# Tuning a minibinder against ribosomal protein bS16

The starting design is a 93-residue helical minibinder that lays its fourth and fifth helices against small ribosomal subunit protein bS16.

Starting design: GDDDIFDNATDAELDVMKEFFGGKKGKAFYDFLKKKLDPKRAERLWNEFKSFVMYEVREELRDDPDASAAKIKAEFKKEFDEIAAEWKAAVNQ

Target: MVKIRLTRGGAKKRPFYHIIVTDVRSARDGRNIERVGFYNPVAQGGEKRIELDLARVDHWVKNGAQPTDKVRNLIKEATKSQAAAA

Modelled complex:
């Protein structure tokens, strides 16, 4: 089963979460199939808080990947933000 | 958005939310944010922290819909402590 999830506890003292496509059999450390974006909760100034490649996310979801609940929320927010900017 | 996760909280989740977010641990973390960040950013990050902890707890308990209040509390403590430490380190940089 393929999931789309945040990496948790990656590098110490980094506020920054990668949004990754991973195989659940690939265990714990966030070794990924593809990185599709990031979430930076401490972003300031011109830094992006959320970045998602929505085309790649759509591709993986259509191929059965399951986003976690947080990632689903981030996808929704990114979609809304891109629509507003258009 | 993130607010939806709080709208659908169970009674057990509400109790644990009050204990951690409304208690001493939550107050200490929010006070830390207010010391390090301007008021608007501190409030935004506090709300994101609460939502993120709730999402992580729910993901860990996804396969145990009948989890006891004690199990919910234990998982909440684990996620709260881990995420708070990570975000404190980030804010201190």
């Amino acid at each position: 089963m393929v999931k789309i999830r945040l990496t948790r506890g990656g590098a110490k003292k980094r506020p920054f979460y990668h949004i990754i496509v991973t195989d659940v059999r690939s265990a714990r450390d966030g070794r990924n199939i593809e990185r599709v974006g990031f979430y930076n909760p401490v972003a300031q100034g011109g830094e992006k808080r959320i970045e998602l490649d929505l085309a790649r996310v759509d591709h993986w979801v259509k191929n059965g990947a399951q986003p976690t609940d947080k990632v689903r929320n981030l996808i929704k927010e990114a979609t809304k933000s891109q629509a507003a900017a258009a | 958005g993130d607010d939806d996760i709080f709208d659908n909280a169970t009674d057990a989740e509400l109790d644990v939310m009050k204990e951690f977010f409304g208690g001493k641990k939550g107050k200490a973390f929010y006070d830390f944010l207010k010391k390090k960040l301007d008021p608007k950013r501190a409030e935004r990050l506090w709300n994101e922290f609460k939502s993120f902890v709730m999402y992580e707890v729910r993901e860990e308990l996804r396969d145990d819909p009948d989890a006891s209040a004690a199990k919910i509390k234990a998982e909440f403590k684990k996620e709260f402590d881990e995420i708070a430490a990570e975000w404190k380190a980030a804010v201190n940089q």

Binder Phe52 rests among target Leu6, Tyr17, Tyr39 and Lys70, while acidic side chains around it pair with the target's lysines and arginines. All structures and binding changes here are computed predictions, not laboratory observations.

## Mutant 1

Which way do Leu45Phe, Glu48Arg and Glu56Asn shift affinity? Downward, the prediction says. In helix 4, Leu45 touches target Val42, Glu48 engages target Tyr39 and Arg49, and Glu56 pairs with target Arg8. The mutant cannot be placed reliably, plausibly because it gives up salt bridges and brings positive charge to a basic surface.

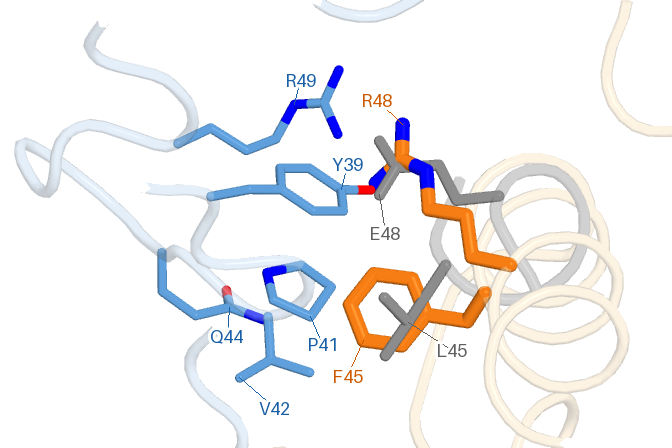
Glu48Arg and Leu45Phe near target Tyr39, Val42 and Arg49, with old side chains gray, new ones orange and target residues blue. Each close-up shows one of several predicted models, with close polar atoms joined by dashes; the description keeps to bonds found in a majority of the models.

## Mutant 2

Does Glu59Gln reduce affinity? Yes, it is predicted to. Glu59 in helix 4 forms a salt bridge with target Lys3. Glutamine has a similar shape but no charge, so the charge probably matters, although the mutant's pose is uncertain.

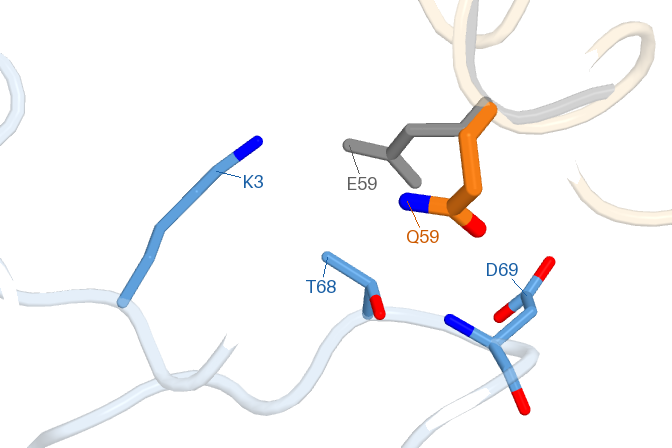
Glu59Gln overlaid on the earlier pose, near target Lys3, Thr68 and Asp69.

## Mutant 3

Do Arg44Trp, Arg62Asn and Glu86Lys compromise binding? Yes, modelled binding weakens. Arg44 and Arg62 sit near like charges, target Arg49 and Lys3, while Glu86 hydrogen-bonds to target Tyr17. The new lysine or bulky tryptophan may outweigh any relief from repulsion, but no dependable pose emerges to show this.

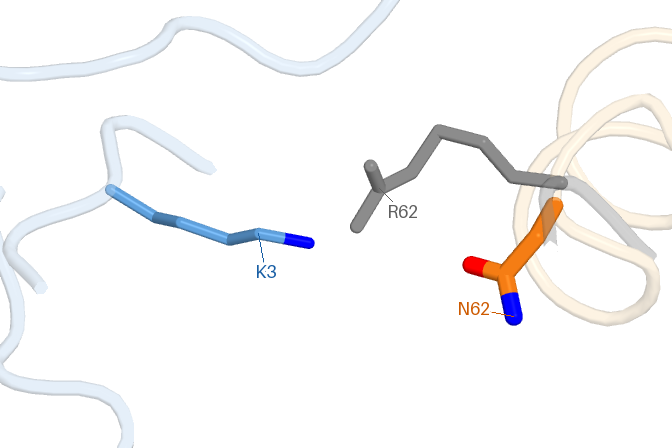
Arg62Asn overlaid on the earlier pose, beside target Lys3.

## Mutant 4

Assume Arg62Glu is introduced. Is binding predicted to drop? No, it is predicted to rise. This loop position after helix 4 exchanges a like-charge encounter with target Lys3 for a salt bridge, apparently turning repulsion into attraction. The mutant becomes the working design.

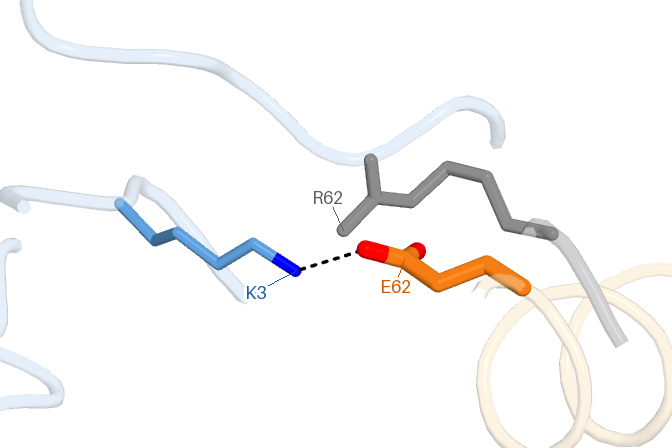
Arg62Glu beside target Lys3.

## Mutant 5

Should Arg44Ser, Glu56Pro and Glu62Met count as a gain in binding? No, the computed loss is large, and the pose is unresolved. Serine removes a positive charge near target Arg49, but the acids that pair with target Arg8 and Lys3 disappear too. Proline may also distort helix 4.

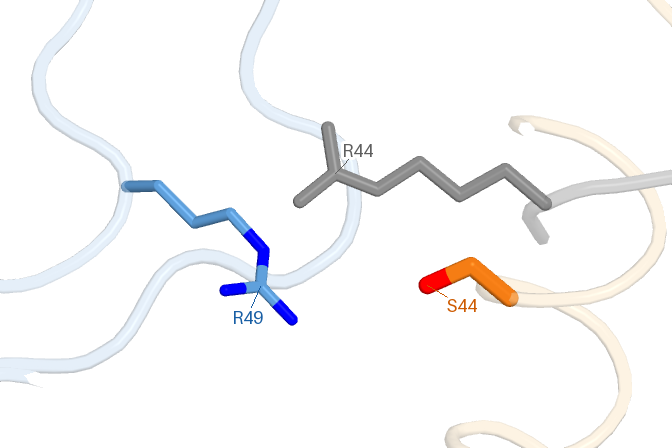
Arg44Ser beside target Arg49.

## Mutant 6

In which direction do Arg44Tyr, Glu48Lys and Glu79Pro move affinity? Sharply downward, by prediction, with no trustworthy placement. Tyrosine removes one positive charge near target Arg49, but lysine adds another in place of a salt bridge. Proline replaces a partner of target Arg8 and may disrupt helix 5.

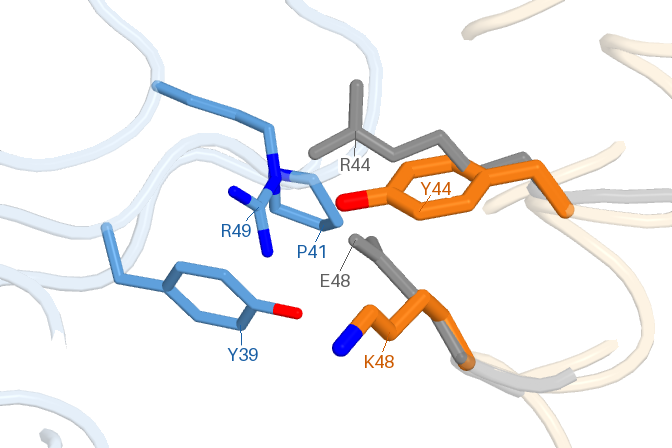
Glu48Lys and Arg44Tyr overlaid on the earlier pose, near target Tyr39, Pro41 and Arg49.

## Mutant 7

Do Glu48Leu, Tyr55Gln and Glu56Trp lower affinity? Yes, expected affinity falls greatly. Tyr55 lies against target Asp69 and Lys70 and hydrogen-bonds to target Asn73, while the glutamates pair with target Arg49 and Arg8. The new contacts are uncertain, but hydrophobic side chains cannot replace those salt bridges.

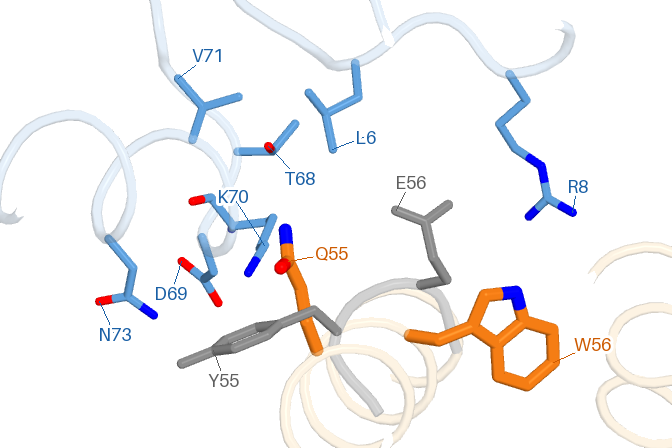
Tyr55Gln and Glu56Trp overlaid on the earlier pose, near target Arg8, Asp69, Lys70 and Asn73.

## Mutant 8

Does Arg41His compromise binding relative to the working design? Yes, predicted binding suffers. Arg41 reaches from helix 4 to hydrogen-bond with target Gln44 and the backbone of target Val42. Histidine only grazes that loop, probably because it lacks arginine's reach.

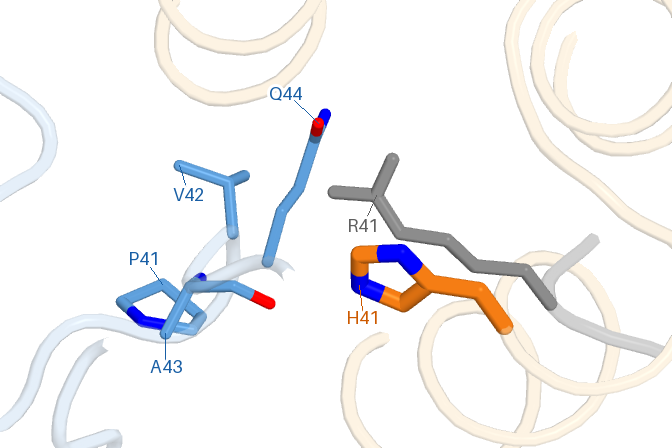
Arg41His beside target Pro41, Val42, Ala43 and Gln44.

## Mutant 9

Suppose Glu48Asp, Phe52Leu and Trp87Phe are made together. Is binding expected to drop? No, it is expected to rise greatly. Asp48 keeps the bonds to target Tyr39 and Arg49 and adds packing against target Tyr39 and Pro41. Leu52 stays on the target's two tyrosines but trades target Leu6 and Lys70 for Pro41. In helix 5, Phe87 loses tryptophan's hydrogen bond to target Tyr17 and covers target Pro15 and Val42 as well as Pro41.

The pose shifts: Ile5 and Asn8 reach target Asp69 as Tyr55 leaves it, Ser51 bonds to target Lys70, and Glu56 and Glu79 release target Arg8. Smaller side chains may let the helices settle better, though no single mutation can take the credit. All three enter the working design.

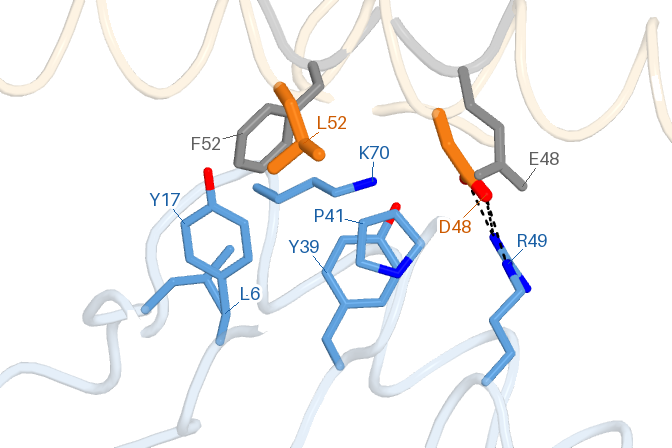
Phe52Leu and Glu48Asp among target Tyr17, Tyr39, Pro41 and Arg49.

## Mutant 10

Is Leu45Ala a gain-of-binding mutation? No, it brings a large predicted loss. Leu45 only brushes target Pro41 and Val42, and alanine makes no lasting contact. Yet Arg41 also loses its bonds to the backbone of target Val42 and Ala43, and Asn8 its bond to target Asp69, suggesting that leucine braces the wider interface.

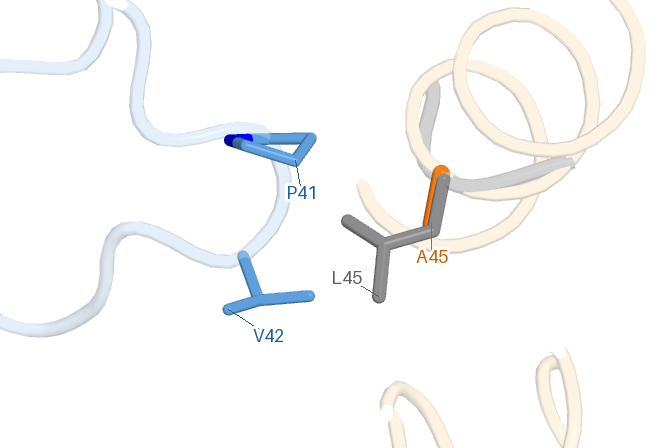
Leu45Ala beside target Pro41 and Val42.

## Mutant 11

Which way do Asp3Glu, Asp4Glu and Glu86Ala push affinity? Steeply downward, as modelled. Near the binder's N-terminus, position 3 lets go of target Asn73, position 4 loses its salt bridge with target Lys76, and Ile5 and Asn8 leave target Asp69. Ala86 still touches target Pro15 but cannot pair with target Arg8 as Glu86 does. Two separate regions seem to loosen at once.

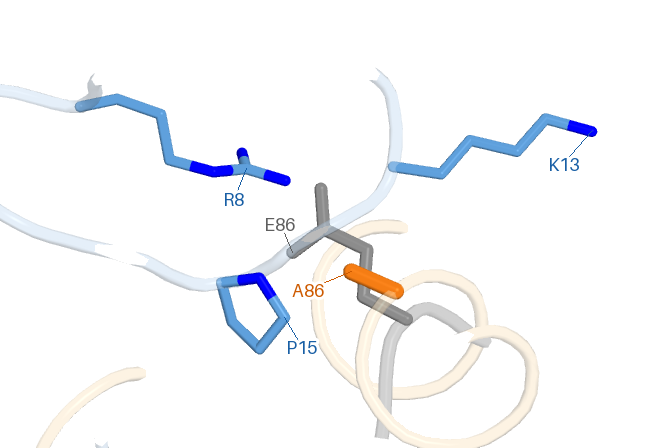
Glu86Ala near target Arg8, Lys13 and Pro15.

## Mutant 12

Does Ile83Glu reduce affinity? No, computed affinity stays about the same. Ile83 in helix 5 has no stable target contact, whereas glutamate pairs with target Arg8 and hydrogen-bonds to target Tyr17. These contacts do not explain the flat result, and the working design is unchanged.

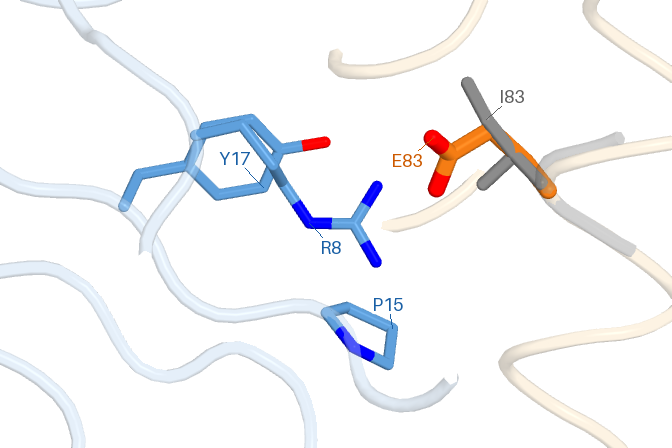
Ile83Glu near target Arg8, Pro15 and Tyr17.

## Mutant 13

Do Asp2Tyr, Arg41Gln and Glu56Arg compromise binding? Yes, severely in the prediction, which finds no convincing pose. Asp2 hardly meets the target, but Arg41 holds the backbone of target Val42 and Ala43, and Glu56 now bonds to target Tyr17. Shorter reach at 41 and positive charge at 56 could both contribute.

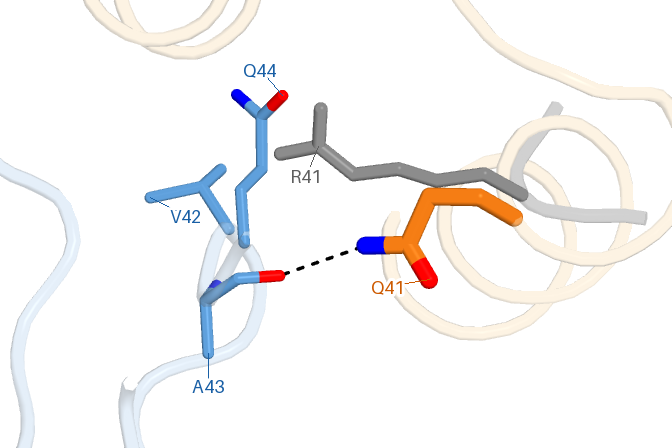
Arg41Gln beside target Val42, Ala43 and Gln44.

## Mutant 14

Assume Asp2Pro, Asp4Glu and Glu86Ala are introduced. Is binding predicted to fall? No, it is predicted to stay roughly level. Position 2 still skims target Asn73, Glu4 keeps the bridge to target Lys76 and touches target Arg72, and Ala86 again loses target Arg8. This casts suspicion on Asp3Glu in mutant 11, although Pro2 could be compensating here. Nothing is carried forward.

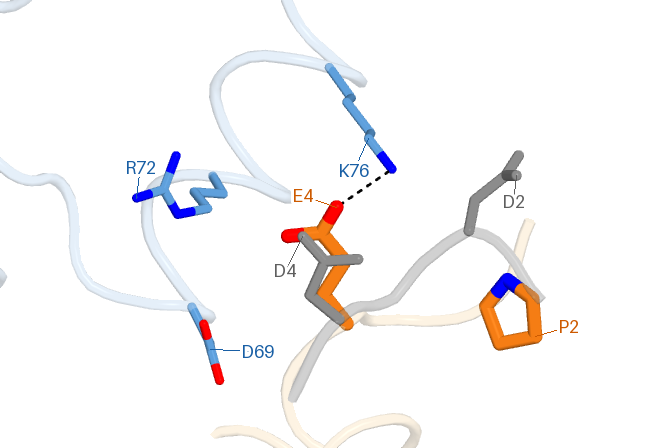
Asp4Glu and Asp2Pro with target Asp69, Arg72 and Lys76.

## Mutant 15

Should Asp4Glu, Glu79Gln and Ile83Glu be considered a gain? Yes, modelled binding improves. The longer Glu4 forms salt bridges with target Arg72 as well as Lys76, Glu83 adds a hydrogen bond to target Tyr17, and position 79 makes no persistent contact before or after. Since Ile83Glu alone changes little, the benefit probably needs at least one of the others. All three join the working design.

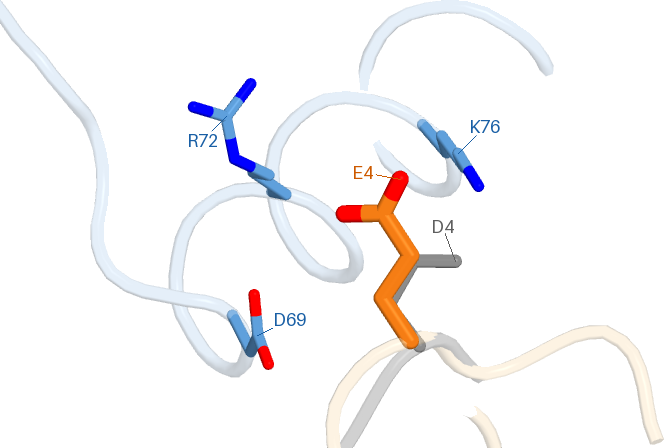
Asp4Glu near target Asp69, Arg72 and Lys76.

## Mutant 16

In which direction does Ser51Glu shift affinity? Downward, by prediction, so serine stays. Its hydrogen bond from helix 4 to target Lys70 becomes a salt bridge, while Glu4 takes over from Asp3 against target Asn73. The contacts offer no clear explanation, though fitting a larger, charged group here may cost more than the bridge returns.

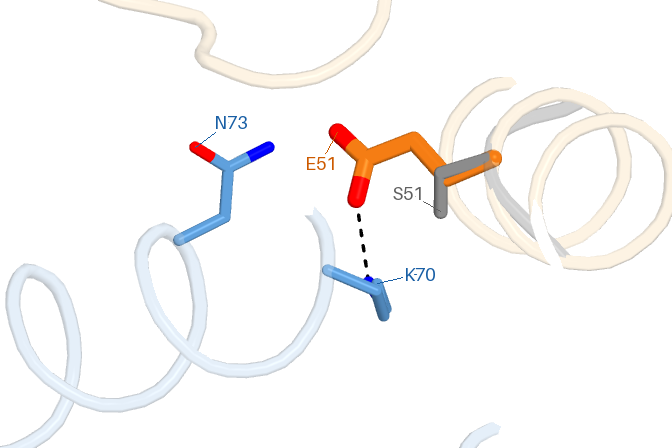
Ser51Glu with target Lys70 and Asn73.

## What the target asks of a binder

The best design is mutant 15, predicted to bind far better than the start. It carries Asp4Glu, Glu48Asp, Phe52Leu, Arg62Glu, Glu79Gln, Ile83Glu and Trp87Phe.

Final design: GDDEIFDNATDAELDVMKEFFGGKKGKAFYDFLKKKLDPKRAERLWNDFKSLVMYEVREELEDDPDASAAKIKAEFKKQFDEEAAEFKAAVNQ

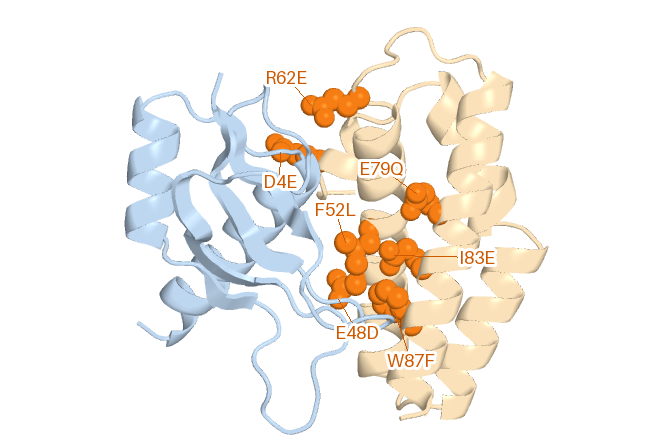
The final complex, with the target pale blue, the binder pale orange and side chains that differ from the start as orange spheres.

The predictions favor a compact center, with Asp48, Leu52 and Phe87 fitting as a set over target Pro15, Tyr17, Tyr39, Pro41 and Val42. Around it they favor acids facing the target's bases: Glu4 with target Arg72 and Lys76, Asp48 with target Arg49, Glu59 with target Arg5, and Glu62 with target Lys3 and Arg5.

They also favor keeping a long hydrogen-bond donor in Arg41, hydrophobic bulk in Leu45, a small polar group in Ser51 and, less certainly, the short Asp3. Combinations that put proline into the interface helices, or positive charge at binder positions 48, 56 or 86, fare poorly. An added salt bridge does not by itself guarantee better predicted binding.